# Fitting a nanobody to a GST N-terminal domain-containing protein

A surface that mixes exposed backbone, charged groups and nonpolar side chains poses a chemical problem: a binder must cover the greasy parts without burying polar groups that have no partner. This site, on a GST N-terminal domain-containing protein from Mycenaceae, presented that mixture across strands, loops and helices. All structures here were computed, so every effect on binding is a prediction rather than a measurement.

Target sequence: MSVSIIFYDIPSTHPSRTWSPNLWKTRYALNFKSVPYKTVWLEYPEIEGRCKEIGAPPSGAKPDGRPHFTLPVIQDLSTGAVISDSSKIAAYLDATYPDRPRLMPPGTTGLHRAFEEAARMQLDPISRYGPPASHKNLNPLSAEYFRRTREATWGKTLEELTPKGEEDAVEWKKLEDGFGKLDEWIRANGEESSYFMGDALTYADIFVAAYVHWIQLVLPEKWDEIKVWHQGRWAKLLKGLGDYETVV

Starting nanobody: EVQLLESGGGEVQPGGSLRLSCAASGFTFSNYAMSWYRQAPGKQREWVSTILENGAIYYAESVKGRFTISRDNAKNTLYLQMSSLRAEDTAVYYCAKIEKPPSFLYPYYRTYWGQGTLVTVKP

Here is the predicted structure of the unmutated complex.
């Protein structure tokens, strides 16, 4: 199959050039489907202009209500489709390439949507750790954009977001408990179950693995702690997705 | 639960005027930025105008000078006064609440949409 998909991602200074969990959701999905693609790398200030050029829809709003354009975005040259939003991209890939491994088993799209919301709630404490660390790995134009927009949204500097001392212990325990809840969900299928739907890897696993991989990339010392949590659950999850880490 | 109920749409001649209303409930209306969006058949949804909780107002270039957004916090109602209407203004118009994301895990401000009201400008 010739390359027909352009995947728009945000570069970092890491050797893989990747970092973002939202983009890893789509990169894992593309690799799992084995759909040929190439990456076009955009710094944050370039995203809006490129999205408008290619006809990508906005993902939401800016604080003033103007449309906000985000990545991931894929452009499928074979169909003419331009899709934004990681969950919509996953659904598009299943619908358009049904002969490739399914991301969401038939009839489970709504359950996956609900799972994403529930998983975000459990993983929320990661937001004190991931974004400040991510900023340190961005190229200069994206670093300025990221700091300015995130600090404006949250009313705190990136440094104020980073937990310290006793606060770090409290927030880190909340994250461990959130991951513990996700581990309980996997074990609900049986104590030996590998994935959220049992023995089959699905988009639910990709969704969580994207956040775990993010921390592995931008906070390796914190990953050293997470990888032993819950009897090594999260290291096992990333190992199960190891074949899908290709960056092209 | 958040509810946004648009009204005031209809058919109008070119150059005419309409006033759209959006009745809001289920949240503290005065604490949120409110917007109008529109979607013509076969096109992407397009931002029209926003009024912030502090009263600051923004317009899309395509409607600036012709449309006026306003809010009545006592009545929990958002308005869009449209004048000098053109064929290209034909669309379903949506009221929207602009909501700060609940955490860094959400990459953008969220919009909560109303049901929409159809405006048709006759050729």
């Amino acid at each position: 199959m010739s390359v027909s998909i352009i995947f728009y991602d945000i570069p970092s200074t890491h050797p893989s050039r990747t970092w973002s969990p939202n983009l890893w959701k789509t990169r894992y999905a593309l690799n799992f489907k084995s759909v040929p693609y190439k990456t076009v790398w955009l710094e944050y200030p370039e995203i809006e202009g490129r999205c408008k050029e290619i006809g990508a829809p906005p993902s939401g709003a800016k604080p003033d209500g103007r449309p906000h354009f985000t990545l991931p975005v894929i452009q499928d040259l074979s169909t003419g489709a331009v899709i934004s939003d990681s969950s919509k991209i996953a659904a598009y890939l299943d619908a358009t390439y049904p002969d490739r491994p399914r991301l969401m088993p038939p009839g489970t799209t709504g359950l996956h949507r609900a799972f994403e919301e529930a998983a975000r709630m459990q993983l929320d404490p990661i937001s004190r750790y991931g974004p400040p660390a991510s900023h340190k790995n961005l190229n200069p134009l994206s670093a300025e954009y990221f700091r300015r927009t995130r600090e404006a949204t949250w009313g705190k500097t990136l440094e104020e977001l980073t937990p310290k001392g006793e606060e770090d212990a409290v927030e880190w325990k909340k994250l461990e408990d959130g991951f513990g809840k996700l581990d309980e969900w996997i074990r609900a299928n049986g104590e030996e179950s590998s994935y959220f739907m049992g023995d089959a890897l699905t988009y639910a696993d990709i969704f969580v693995a994207a956040y775990v991989h993010w921390i592995q990339l931008v906070l390796p010392e914190k990953w050293d702690e997470i990888k032993v949590w819950h009897q090594g659950r999260w290291a096992k999850l990333l190992k199960g997705l190891g074949d899908y880490e290709t960056v092209v | 639960e958040v509810q946004l109920l648009e009204s005031g749409g209809g058919e109008v001649q070119p150059g005419g005027s309409l006033r759209l209303s959006c009745a809001a409930s289920g949240f503290t209306f005065s604490n949120y930025a409110m917007s109008w969006y529109r979607q013509a058949p076969g096109k992407q949804r397009e931002w029209v105008s926003t009024i912030l909780e502090n009263g600051a107002i923004y317009y899309a270039e395509s409607v600036k000078g012709r449309f006026t957004i306003s809010r009545d916090n006592a009545k929990n109602t958002l308005y869009l006064q449209m004048s000098s209407l053109r064929a290209e203004d034909t669309a379903v118009y949506y009221c929207a609440k602009i909501e700060k994301p609940p955490s860094f895990l959400y990459p953008y401000y969220r919009t909560y949409w109303g049901q929409g009201t159809l405006v048709t400008v006759k050729p």

Residues are numbered sequentially along each chain, without an antibody numbering scheme. Every substitution was made in the nanobody and judged against the parent sequence, meaning the best design up to that step.

## Step 1: P107D

P107, in the binder's third complementarity-determining region (CDR3), only grazed target N22, H68 and T70. With aspartate there, the variant came out behind in the prediction. It had no reliable binding geometry, so contacts could not explain the loss.

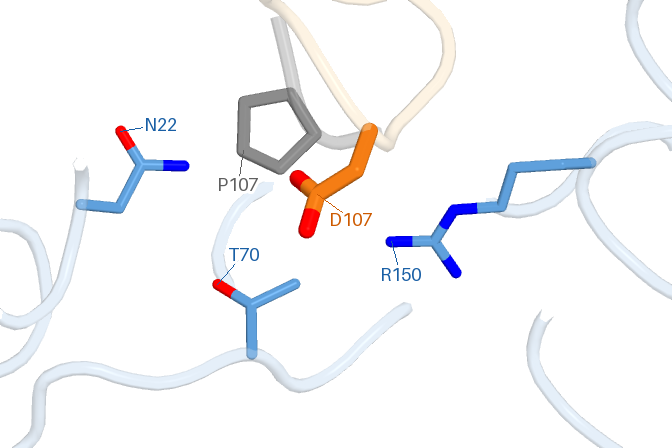
P107D is shown with the old side chain gray, the new one orange, and target N22, T70 and R150 blue. Only one of the repeated predictions is pictured each time, with dashes for its possible hydrogen bonds; a bond that most other predictions lack is treated as absent in the text.

## Step 2: P101L and F104E

Binder P101 rested against target W154, while F104 lay among the target's helical residues S127, P131, R150 and W154. The double substitution fell far behind and could not be placed with confidence. Burying a carboxylate beside proline and tryptophan may have been costly, although P101L could also have contributed.

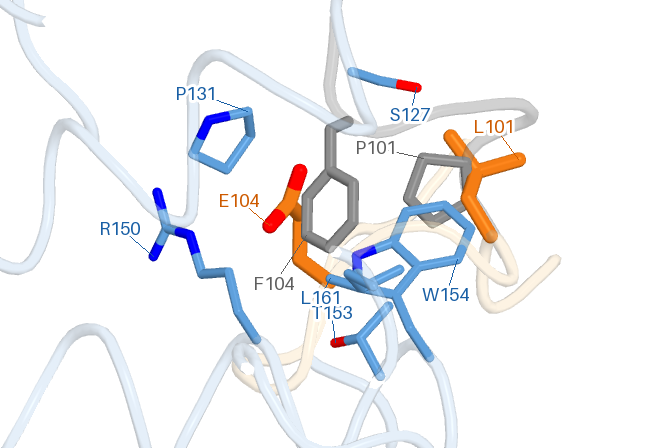
F104E and P101L are overlaid on the parent's pose near target S127, P131, R150 and W154.

## Step 3: F104L and Y109S

Leucine replaced F104 at the helical patch, and serine replaced Y109, which made a backbone-to-backbone hydrogen bond with target A61 and touched A61, K62, P63 and T153. The prediction put this pair far behind. No dependable complex emerged, and the two effects could not be separated.

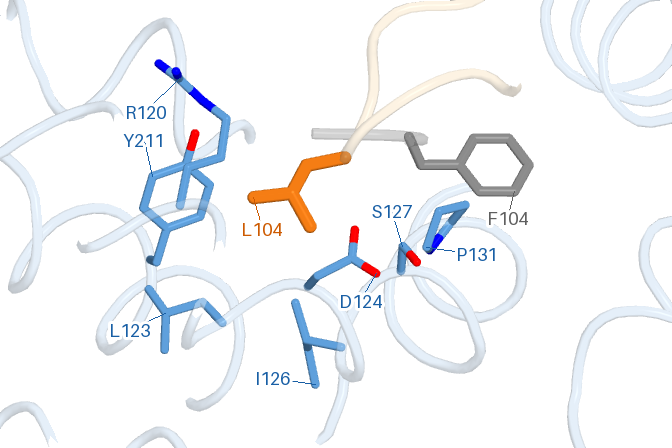
F104L is shown with target residues including I126, S127 and P131.

## Step 4: F104V and Y109I

The same aromatic residues, facing the target's helices and its A61 strand, gave way to β-branched side chains. This variant also finished far behind, with its placement uncertain. Nonpolar character alone was apparently insufficient at one or both positions.

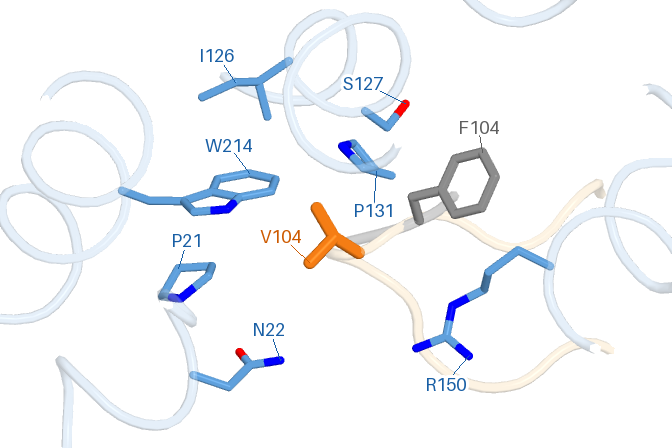
F104V is shown near target I126, S127, P131 and R150.

## Step 5: Y106Q

Binder Y106 lay against target R120. Glutamine left the design behind the parent sequence. There was no trustworthy geometry to inspect, but an aromatic face can support an arginine side chain in a way that a flexible amide may not reproduce.

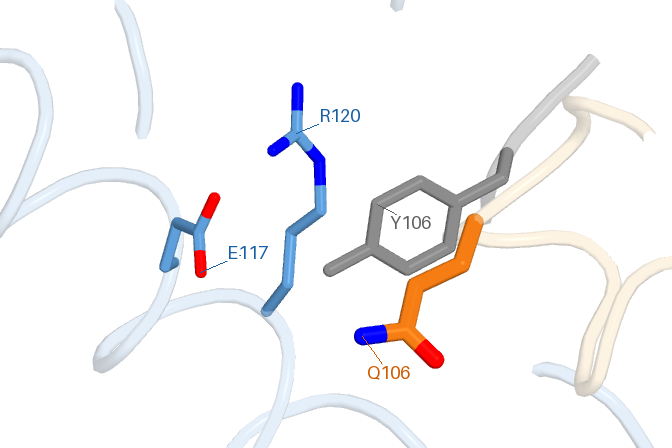
Y106Q appears beside target E117 and R120.

## Step 6: T50N and Y108E

T50, in CDR2, hydrogen-bonded to the backbone of target D64, and binder Y108 covered target S59 and G60. Together the substitutions came out far behind, without a convincing bound arrangement. Disturbing the hydrogen bond or removing a flat ring from the strand could each have mattered.

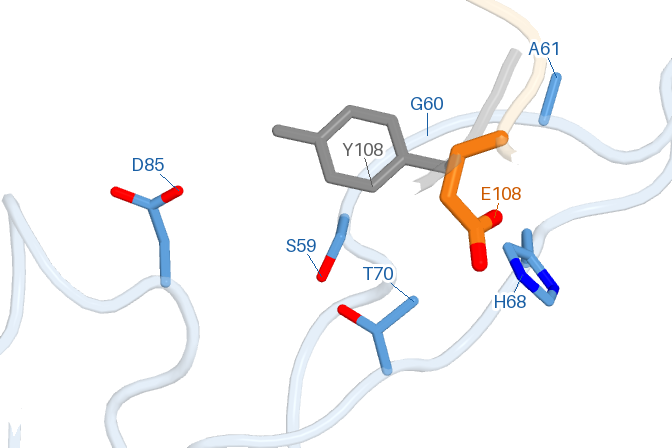
Y108E is overlaid on the parent's pose near target S59, G60, H68 and D85.

## Step 7: T111I

Binder T111 made only glancing contact with target A61. Isoleucine came out far ahead in the prediction, and T111I entered the parent sequence. The new side chain sat against target G60 and A61. These small residues leave the strand accessible, and a longer, nonpolar side chain probably covered it better than threonine did.

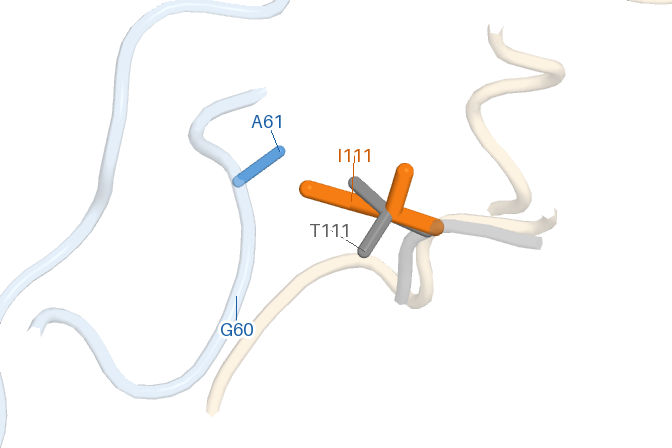
T111I is shown beside target G60 and A61.

## Step 8: I98Y and P102I

Binder I98 contacted target A61 and G65, whereas P102 just brushed target W154. Changing both put the variant far behind the new parent sequence. Its position on the target was unresolved, so crowding by tyrosine and loss of proline's rigidity remained conjectures.

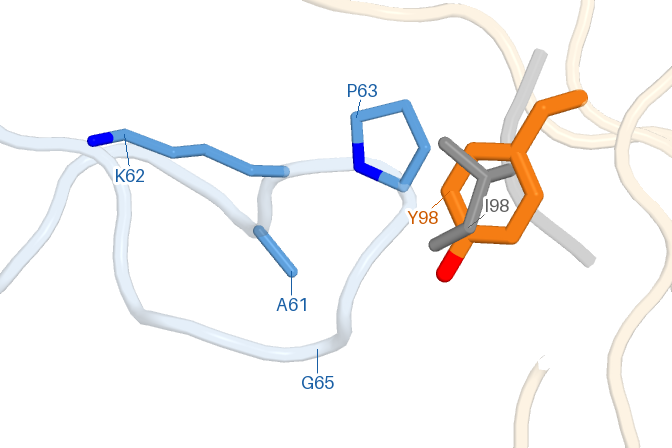
I98Y is shown with target A61, K62, P63 and G65.

## Step 9: F104L

F104, now touching target P131, R150, W154 and L161, was changed to leucine on its own. The variant moved ahead and became the parent sequence. L104 kept those partners and added target S127, while binder P101 gained contact with target T153. A flexible aliphatic group seemed to fit this patch better than a rigid ring. This cast suspicion on Y109S in step 3, although that variant also lacked I111.

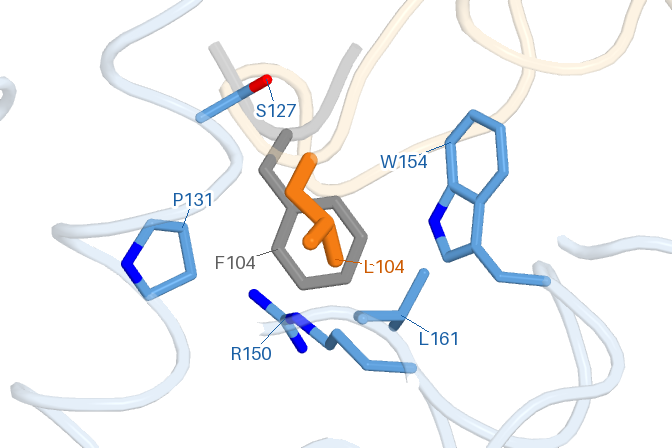
F104L appears among target S127, P131, R150, W154 and L161.

## Step 10: P107T and I111Y

Binder P107 touched target T70 and hydrogen-bonded through its backbone to H68, while binder I111 covered target G60 and A61. The substituted design trailed far behind. T107 kept the hydrogen bond but lost T70, and Y111 traded close packing for hydrogen bonds to the backbone of target A61 and K62. In the binder's framework, Y37 lost its bond to target G65, and W47 left target R66 and P67. The bulky tyrosine may have shifted the interface, though it was not tested alone.

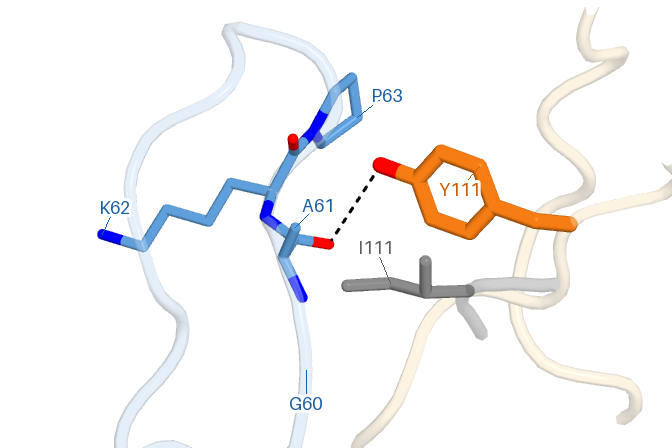
I111Y is shown alongside target G60, A61, K62 and P63.

## Step 11: Y108R and Y109T

Binder Y108 contacted target S59, G60, H68 and T70, and Y109 spanned from the target's A61 strand to T153. Replacing both rings left the design far behind in the prediction. R108 formed a salt bridge with target D85, and T109 hydrogen-bonded to the backbone of target A61 and K62. However, T109 did not reach T153, and binder K100 lost its packing against target T153 and W154. The new polar contacts apparently could not repay the lost surface coverage.

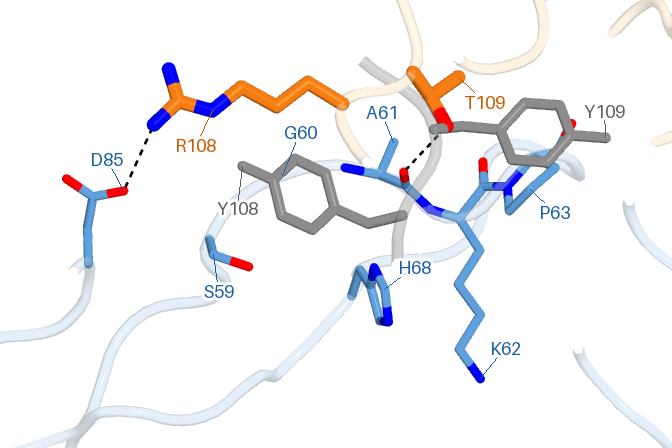
Y108R and Y109T are shown near target G60, A61, K62, H68 and D85.

## Step 12: P102Y and L104Y

Tyrosines replaced binder P102, at the fringe of target W154, and L104, seated in the helical patch. The result ranked far behind. Y102 found no consistent partner, Y104 retained only target S127 and W154, and binder K100 lost its hold on target T153 and W154. The patch may have accommodated a large, polar-tipped ring poorly, or losing proline may have reshaped the loop.

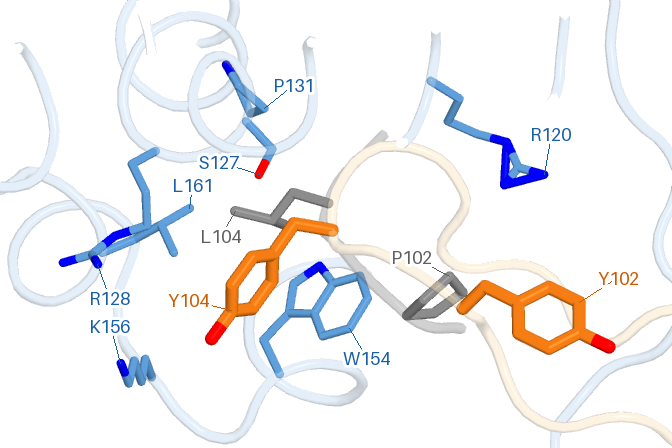
P102Y and L104Y appear with target S127, P131, W154 and L161.

## Step 13: Y58D and P107D

Y58, in CDR2, leaned on target D64, and binder P107 still engaged target H68 and T70. The two aspartates came out ahead, and both were carried forward. D58 formed a salt bridge with target R66, D107 preserved proline's contacts, and binder W47 lost contact with target G65. Since P107D alone had fallen behind in step 1, the salt bridge was a plausible source of the gain. The parent sequence had changed in between, however, so neither substitution could be credited separately.

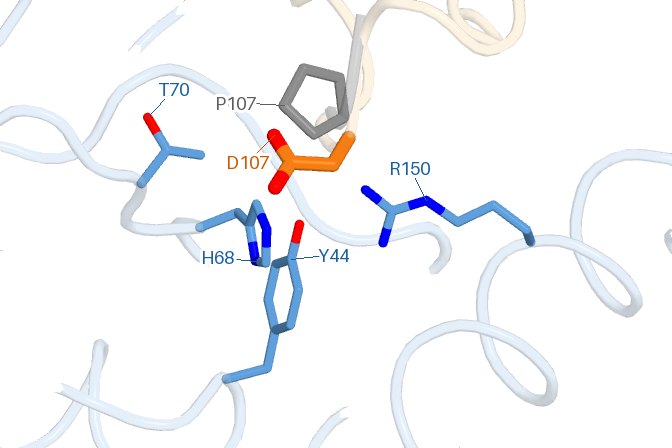
P107D is shown with target Y44, H68, T70 and R150.

## Step 14: I98T and L104F

Threonine replaced I98, which touched target A61 and G65, and phenylalanine returned to the helical patch in place of L104. This combination dropped far behind. T98 no longer reached G65, F104 lacked target P131 and R150, and binder K100 and Y109 both lost packing against target T153. The result agreed with leucine's advantage in step 9, with a possible added cost from shortening residue 98.

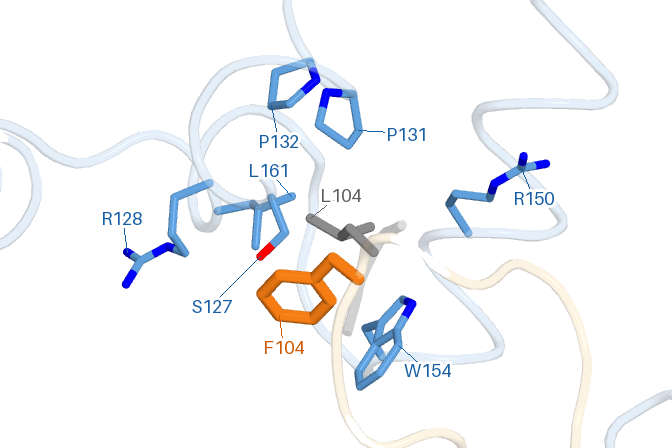
L104F appears among target S127, P131, R150, W154 and L161.

## Step 15: A33V

A33, in CDR1, scarcely reached target P63. Valine finished about level with the parent sequence and was not retained. It only skimmed target P63, D64 and G65, and although binder L52 gained contact with D64, the added surface was probably too small to matter.

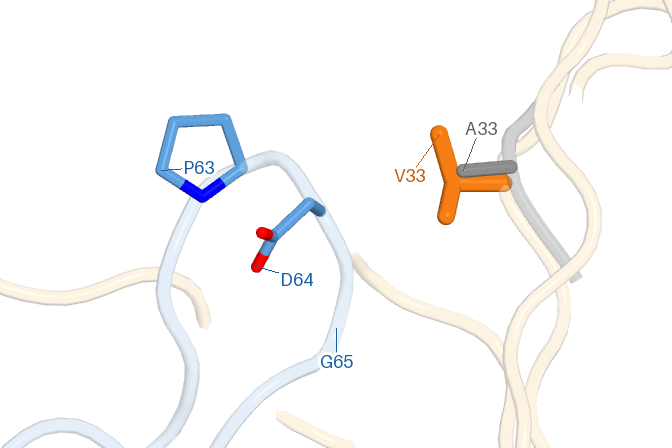
A33V is shown near target P63, D64 and G65.

## Step 16: I98Y and S103D

Binder I98 sat against target A61 and G65, and S103 lay loosely beside target D124, S127 and W154. The prediction placed the double substitution far behind, with no reliable complex. Tyrosine may have crowded the strand, as suspected in step 8, and D103 may have been repelled by target D124. Neither effect was isolated.

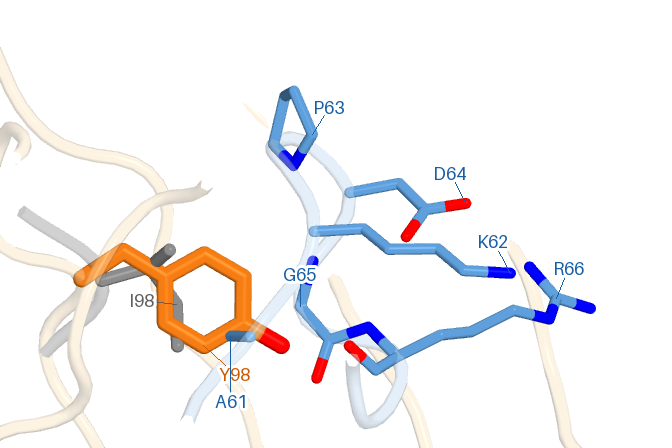
I98Y is overlaid on the parent's pose near target A61, P63, G65 and R66.

## What the predictions favored

The best design came from step 13. It carried Y58D, F104L, P107D and T111I, had a confidently modeled interface, and came out far ahead of the start in the prediction.

Final nanobody: EVQLLESGGGEVQPGGSLRLSCAASGFTFSNYAMSWYRQAPGKQREWVSTILENGAIDYAESVKGRFTISRDNAKNTLYLQMSSLRAEDTAVYYCAKIEKPPSLLYDYYRIYWGQGTLVTVKP

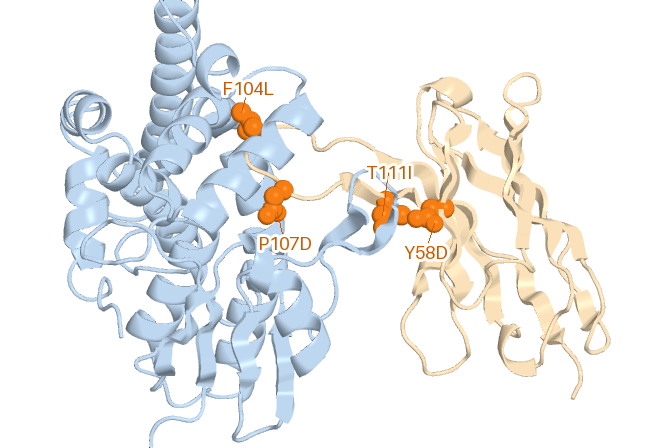
The final complex is shown with the target pale blue, the binder pale orange, and side chains that differ from the start as orange spheres.

Along the target's segment from S59 to H68, the predictions favored close coverage: isoleucine at binder position 111, with I98, Y108 and Y109 retained. Binder Y37, T50 and Y109 supplied hydrogen bonds to the target's backbone, and W47 covered target R66 and P67. An acidic residue at 58 paired with target R66, but was tested only together with D107.

On the target's helices, the predictions favored leucine at binder position 104 against target P131, W154 and their neighbors, and tyrosine at 106 against target R120, with binder K100 and L105 extending the contact. They disfavored variants with tyrosine at 98, 104 or 111, glutamate at 104, or non-aromatic replacements at 108 and 109, although this evidence came from paired substitutions. Overall, they favored snug nonpolar and aromatic contacts, with polar interactions added only where that packing largely survived.